Student: The site has a single tryptophan, on a strand of the target, a YgiT-type zinc finger domain-containing protein from Paenibacillaceae.

The target sequence is: MTMVAEKIRCRCGTLMDTIEKDVSWIGSDGSRYVIRKVPMYSCSNHGCSEEYTSSNVQINVSILADEMRNGNLSKSTDYEERF

The starting minibinder, 94 residues long, is: SPARTFRRLRRRYRDDPELARLARRLTRAARRTDSRRAVRIAADLVAGVLRAPGSDVLRDRGFAVRPSRSPRMFRMFVRDLLAHLIRFLRRAAQ

The predicted pose of the binder on its target:
């Protein structure tokens, strides 16, 4: 099981919260792709609203996107399907 | 081409000893793996880093990945990305 990653401090000085968000895009084939529940960091400072996605998660999203484009996964897939 | 992308990465960070070492290790890991898919994924992420700080790293997918615009945060992101990509490529070589 993957647990909450290390704490990240925003440029505003606030510790960032861990959240999950859906990520969607239109592929070169014109299809809509969605990866659901992608773990991210979000600043809780109301005036900041900075978001940050760790490099490990970006690699995982790229792997999922490749499998979805190749037809090995549904075009709407949970991040947790592979990670 | 992935090889050209990794060469651009080495040039971009040649004056930063830590990142230069990681760029060389990434190049070596990419050469040692037979997985063209893994190398393509790594090269695409590196190309995103090279285009601009804070730009979308997965442009072709439309996925918006927004590292902080702070130079310090961006360098931390690059360092972590290169380290993770080296491990990713080494696993793909097995």
């Amino acid at each position: 099981m993957t647990m909450v990653a290390e704490k990240i401090r925003c440029r505003c000085g606030t510790l960032m919260d861990t959240i999950e968000k859906d990520v969607s895009w239109i592929g070169s084939d014109g299809s809509r792709y969605v990866i659901r529940k992608v773990p991210m960091y979000s600043c809780s400072n109301h005036g900041c609203s900075e978001e940050y996605t760790s490099s490990n998660v970006q690699i995982n999203v790229s792997i999922l996107a490749d499998e979805m484009r190749n037809g090995n996964l549904s075009k709407s897939t949970d991040y947790e399907e592979r990670f | 081409s992935p090889a050209r992308t990794f060469r651009r990465l080495r040039r971009r960070y040649r004056d930063d000893p830590e990142l230069a070492r990681l760029a060389r290790r990434l190049t070596r890991a990419a050469r040692r793996t037979d997985s063209r898919r893994a190398v393509r994924i790594a090269a695409d992420l590196v190309a995103g880093v090279l285009r601009a700080p804070g730009s979308d790293v997965l442009r072709d997918r439309g996925f918006a990945v927004r590292p902080s615009r702070s130079p310090r945060m961006f360098r931390m992101f690059v360092r972590d990305l290169l380290a993770h990509l080296i491990r990713f490529l080494r696993r793909a070589a097995q």

How are swaps in the binder judged?

Tutor: Structures and binding effects alike are computed, not measured, and reflect how a structure prediction model rates the interface. Each round is compared with the parent sequence, the best design so far.

Student: What does F63I/V65L do?

Tutor: Both sit on the binder's second strand, where Phe63 rests against target Val23, Met40 and Val61, and Val65 against Gln58. The pair is predicted to boost binding greatly and enters the parent sequence. Ile63 now meets target Trp25 and Val61, while Leu65 reaches Met40, Thr53, Gln58 and Val61, with a backbone hydrogen bond to Gln58. Shifting bulk along the strand probably fits this largely hydrophobic patch better, though neither swap can be credited alone.

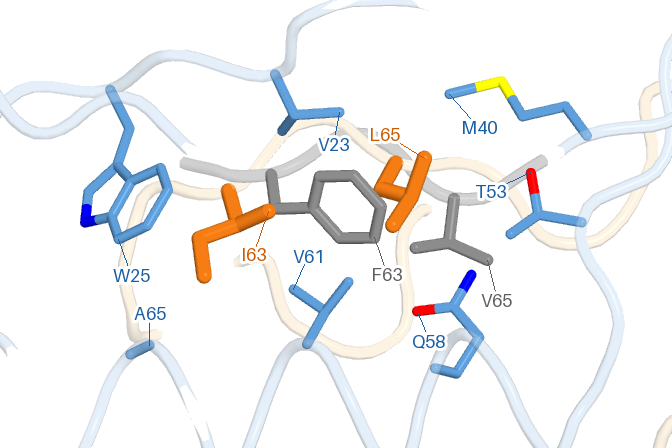
F63I/V65L near target Trp25, Met40, Gln58 and Val61, with old side chains gray, new ones orange and target residues blue. These views use one predicted model apiece and draw its polar contacts as dashes; some don't hold up in repeat predictions, and the text doesn't count them.

Student: And M73R?

Tutor: Met73, in the binder's fourth helix, leans on target Tyr52. The variant ranks about the same, so the parent sequence stays. Arg73 only grazes target Ile8, suggesting that the methionine's contact contributes little.

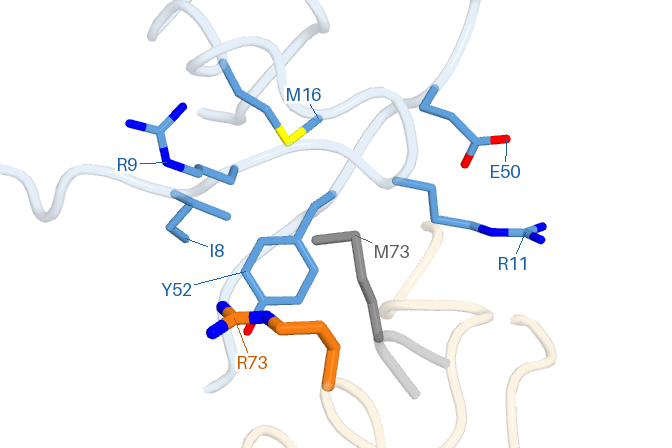
M73R with target Ile8, Arg9, Arg11 and Tyr52.

Student: What about I63R/P67I?

Tutor: Binder Ile63 touches target Trp25 and Val61, and Pro67, in a loop, shares a backbone hydrogen bond with target Thr53. This is expected to be a much weaker binder and is dropped. Arg63 keeps Trp25 but loses Val61, and Ile67 makes only glancing contacts. A charge on the hydrophobic patch may be costly, but this round cannot separate the swaps.

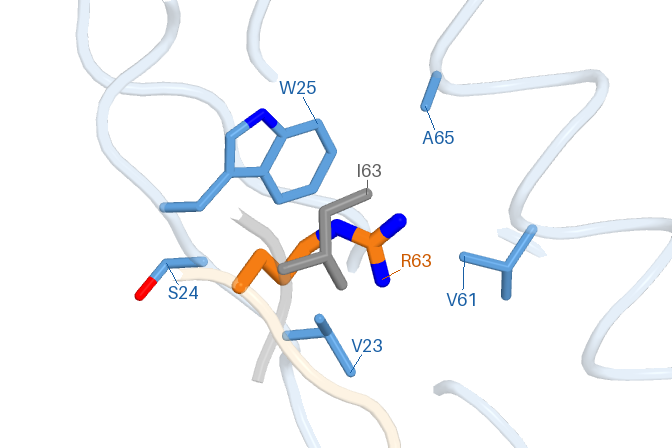
I63R with target Val23, Trp25 and Val61.

Student: How does R69Y/L81A fare?

Tutor: The binder's loop residue Arg69 brushes target Ser49 and Glu50. Leu81, in the fourth helix, lies against target Ser55 and Ile59 and makes a backbone hydrogen bond to Ser55. The pair ranks far worse and is discarded. The variant cannot be placed reliably on the target, so there are no new contacts to read. Losing leucine's hydrophobic bulk is a plausible cause, though the tyrosine may contribute.

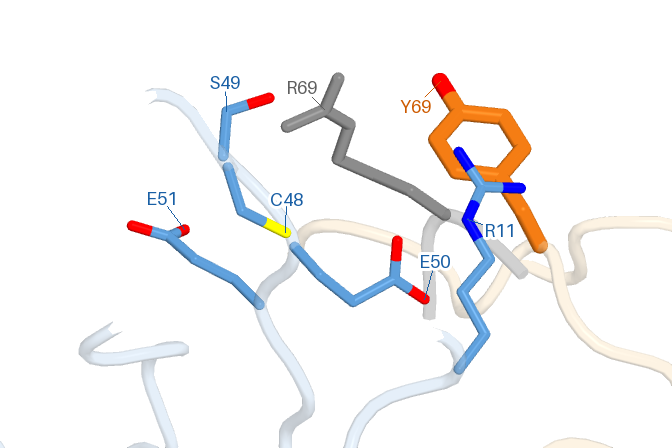
R69Y with target Arg11, Ser49 and Glu50.

Student: What happens with V57A?

Tutor: Val57, on the binder's first strand, contacts target Gln58. The swap is predicted to diminish binding sharply, so valine stays. Alanine has no lasting contact, and binder Leu45, Leu58 and Leu65 also lose some packing. Valine may brace this whole hydrophobic cluster.

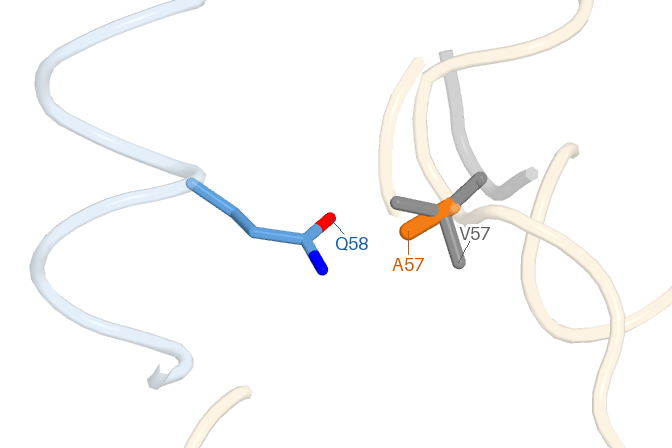
V57A with target Gln58.

Student: And P67I by itself?

Tutor: Pro67 again starts with its backbone bond to target Thr53. This variant ranks better and becomes the parent sequence. Ile67 merely skims target Tyr52, Thr53 and Gln58, so its own contacts don't explain the gain. Packing rearranges elsewhere, with binder Ile41 reaching target Asp66 and Leu45 reaching Ser62. The result also points to I63R as the liability in the earlier pair.

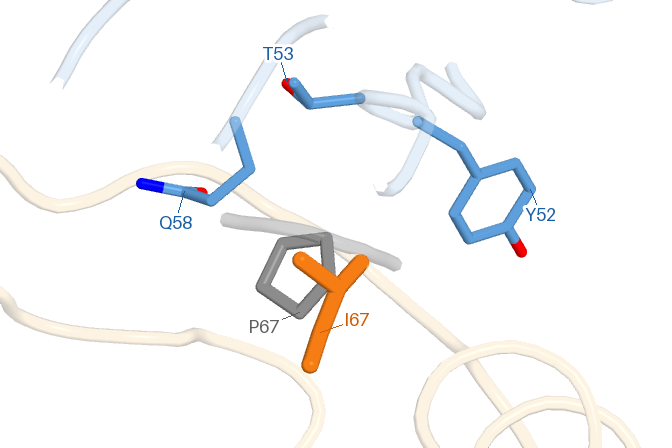
P67I with target Tyr52, Thr53 and Gln58.

Student: What comes of I63Y/L65Y?

Tutor: Binder Ile63 sits on target Trp25 and Val61, and Leu65 now on Val23, Thr53 and Val61. A far weaker binder is expected, and neither swap is kept. The pose shifts, leaving Tyr63 on Trp25, Tyr65 on Gln58 and neither on Val61. Binder Arg66 also loses its backbone bond to target Thr53. The two rings together are probably too bulky for the strand to lie close.

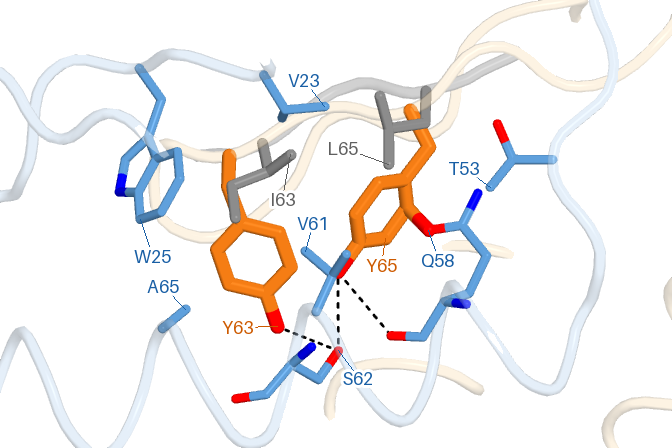
I63Y/L65Y with target Val23, Trp25, Gln58 and Val61.

Student: What about S70Y?

Tutor: Ser70, in the loop after that strand, hardly reaches target Arg11. The swap ranks worse and is left out. Tyrosine does settle against target Arg11 and Glu50, but binder Arg66 and Arg69 come off target Tyr52. Making room for the ring may disturb its neighbors.

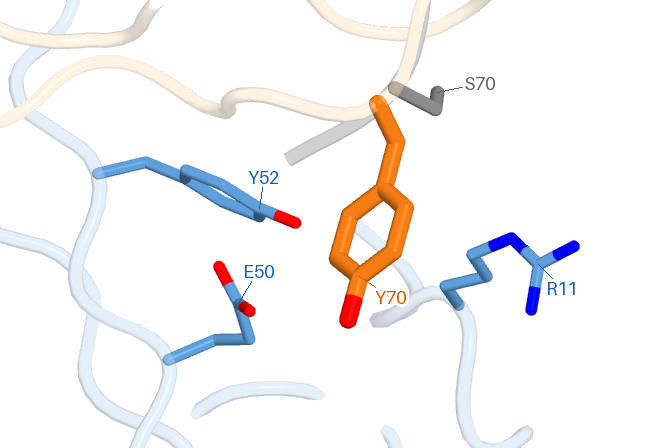
S70Y with target Arg11, Glu50 and Tyr52.

Student: And I67W?

Tutor: Binder Ile67 lightly touches target Tyr52, Thr53 and Gln58. Tryptophan is predicted to diminish binding greatly, so isoleucine remains. The large ring only skims the target from Glu50 to Thr53, and binder Arg66 again loses Tyr52. It seems to find no pocket that would repay the disruption.

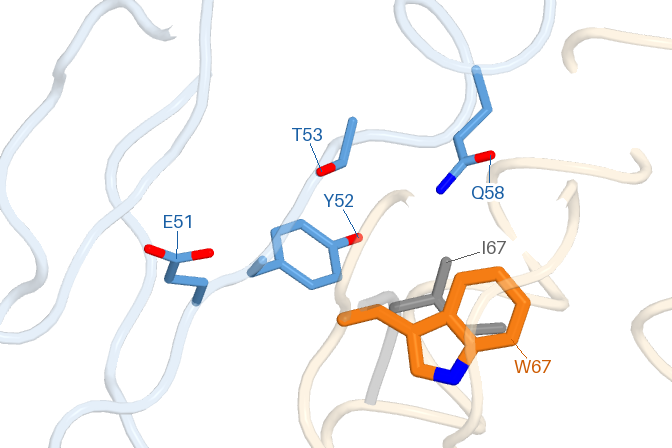
I67W with target Glu51, Tyr52, Thr53 and Gln58.

Student: How does R61P/R90E do?

Tutor: Arg61, in the loop between the binder's strands, forms a salt bridge with target Asp66, while Arg90 in the fourth helix has no regular target partner. The pair ranks far worse and is set aside. Pro61 just brushes target Trp25 and Ile26, the bridge is gone, and Glu90 remains out of contact. Proline may distort the turn, but its effect isn't isolated.

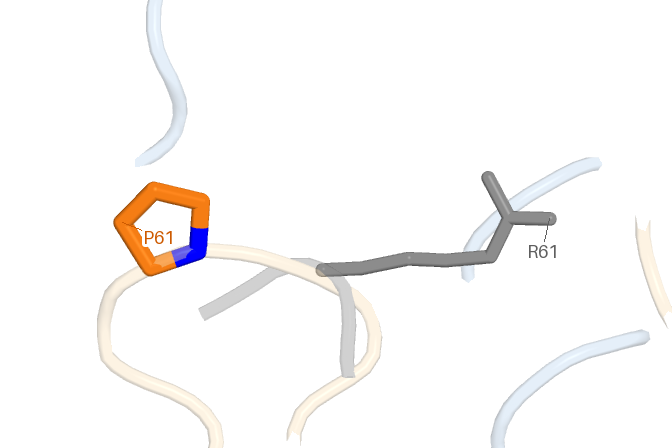
R61P, with the old binder laid onto the new pose and no target residue near enough to draw.

Student: What does G62A/F77L do?

Tutor: Gly62, in that same loop, grazes target Trp25, and Phe77 in the fourth helix presses on target Ser55 and Gln58. The variant is expected to be a weaker binder, so the parent sequence holds. The pose moves, Ala62 has no stable contact, and Leu77 lies on target Tyr52 instead. Either glycine's flexibility or phenylalanine's broad face could be what is missed.

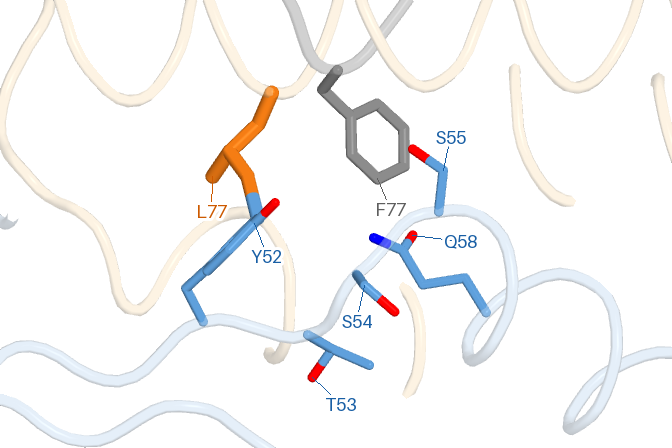
F77L with target Tyr52, Ser55 and Gln58.

Student: And D60V/R66P?

Tutor: Asp60, on the binder's first strand, hydrogen-bonds to target Ser62. Arg66, on the second, contacts target Glu51 and Tyr52 and pairs its backbone with Thr53. Together the swaps are predicted to boost binding, and both join the parent sequence. Val60 scarcely meets Ser62, whereas Pro66 nestles against target Met40 and Glu51, keeps the backbone pairing and gains further hydrogen bonding to Thr53. Proline may hold the strand in a shape suited to pairing, though valine could share the credit.

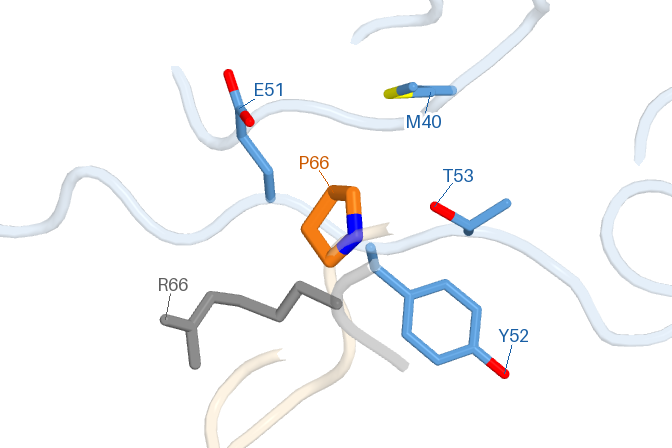
R66P with target Met40, Glu51, Tyr52 and Thr53.

Student: What about P66A/F77R?

Tutor: Pro66 has the contacts just described, and binder Phe77 now covers target Tyr52, Ser54, Ser55 and Gln58. This round ranks far worse, and both swaps are dropped. No dependable pose emerges. Loosening the strand while replacing a well-packed ring with a charge may remove two supports at once.

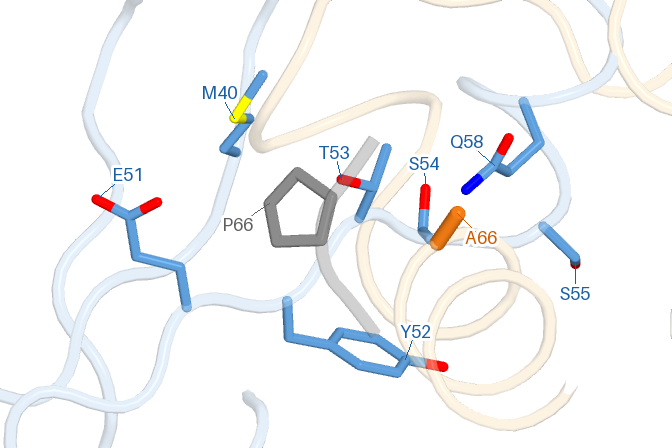
P66A, with the variant laid onto the earlier design's pose, near target Met40, Glu51 and Thr53.

Student: What happens with R61D?

Tutor: In the current parent sequence, binder Arg61 lies near target Arg69, another positive charge. Predicted binding is essentially unchanged, and the swap isn't kept. Asp61 turns the repulsion into a salt bridge, but such a pair may be worth little if water screens it.

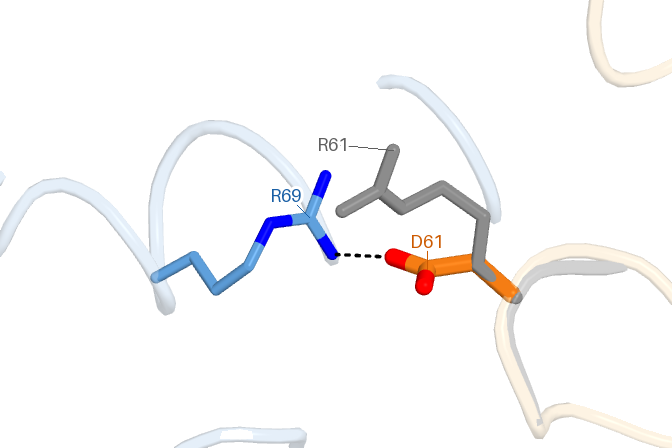
R61D with target Arg69.

Student: And the combination R61D/H84N?

Tutor: Arg61 starts as before, while His84, in the binder's fourth helix, hydrogen-bonds to target Ser55 and rests on Asn56. The variant ranks about level with the parent sequence, which stays. Asp61 again bridges to target Arg69, and Asn84 keeps the Ser55 bond, so a smaller polar group apparently suffices.

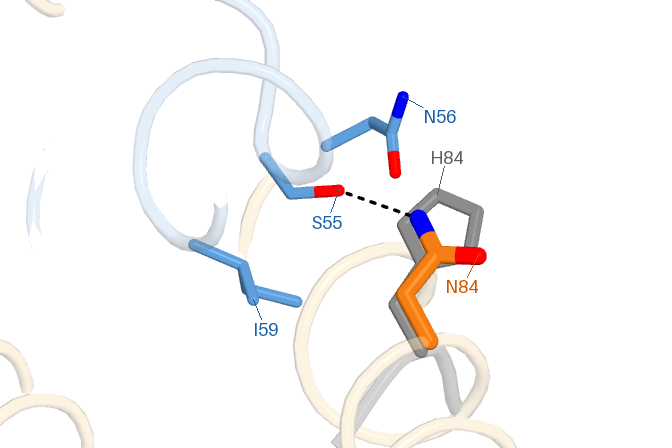
H84N with target Ser55, Asn56 and Ile59.

Student: How about R61S?

Tutor: It replaces the same binder arginine beside target Arg69. An about equally strong binder is expected, and arginine is retained. Ser61 makes no persistent contact. With positive, negative and neutral residues ranking alike, charge here seems unimportant.

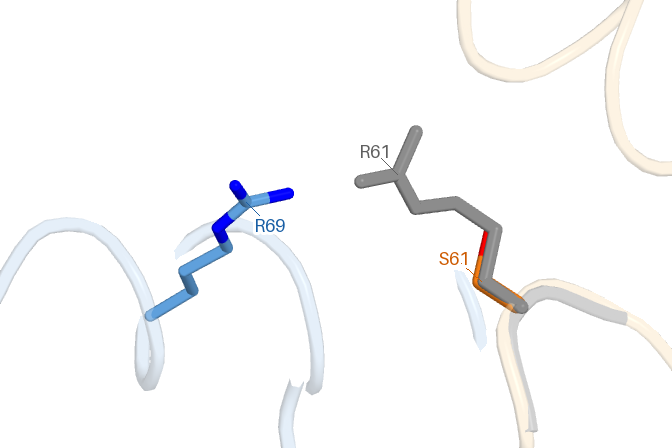
R61S with target Arg69.

Student: What does H84S do?

Tutor: Binder His84 starts against target Ser55 and Asn56. The ranking hardly moves, so histidine stays. Ser84 hydrogen-bonds to Asn56 instead of Ser55, which may be a roughly even trade.

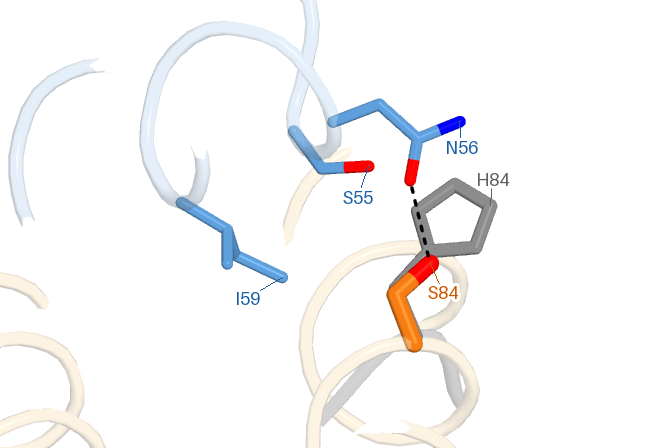
H84S with target Ser55, Asn56 and Ile59.

Student: And D34G?

Tutor: Asp34 sits in a binder loop with no consistent target contact. The swap leaves predicted binding about the same and isn't adopted. Glycine doesn't engage the target either, which probably explains the indifference.

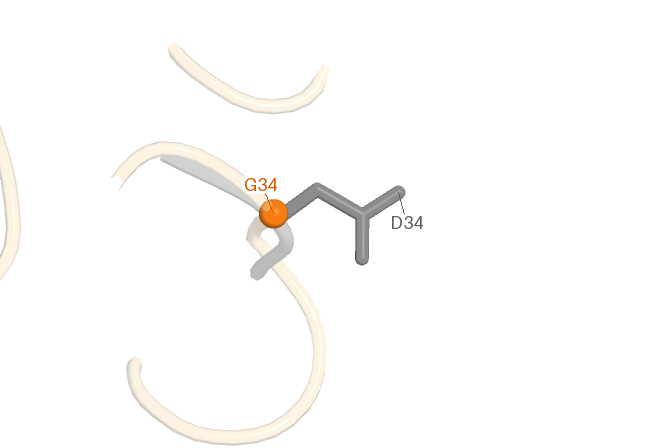
D34G, with no target residue near enough to draw.

Student: Which design comes out best overall?

Tutor: The one carrying D60V/F63I/V65L/R66P/P67I. It ranks far better than the start, and its interface is predicted with confidence.

Its sequence is: SPARTFRRLRRRYRDDPELARLARRLTRAARRTDSRRAVRIAADLVAGVLRAPGSDVLRVRGIALPISRSPRMFRMFVRDLLAHLIRFLRRAAQ

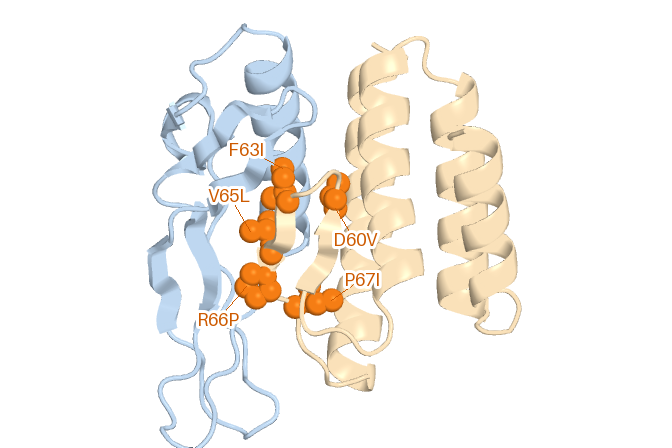
The whole final complex, with the target pale blue, the binder pale orange and side chains that differ from the start as orange spheres.

Student: So what does this target want from a binder?

Tutor: The predictions favor a close-fitting strand with medium-sized aliphatic side chains. Binder Ile63 and Leu65 cover the target's Val23, Trp25 and Val61, Pro66 pairs with the backbone of target Thr53, and isoleucine is preferred at binder position 67. Nearby, Val57 is favored over the smaller alanine.

The binder's helices supply most of the remaining modelled interface. Aromatic Phe77 lies over target Tyr52, Ser55 and Gln58, while hydrophobic Ile41, Leu45, Leu81, Leu85 and Phe88 surround target Ile59 and Ile63. Binder Arg37 and Arg40 form salt bridges with target Asp66, although no round tests them.

The predictions argue against arginine at binder position 63, paired tyrosines at 63 and 65, and large rings at 67 or 70. Variants that replace Phe77, trim Leu81 or put proline at 61 also rank worse, though each carries a second swap. There is more freedom at binder positions 34 and 73, in the charge at 61, and in the choice of polar side chain at 84.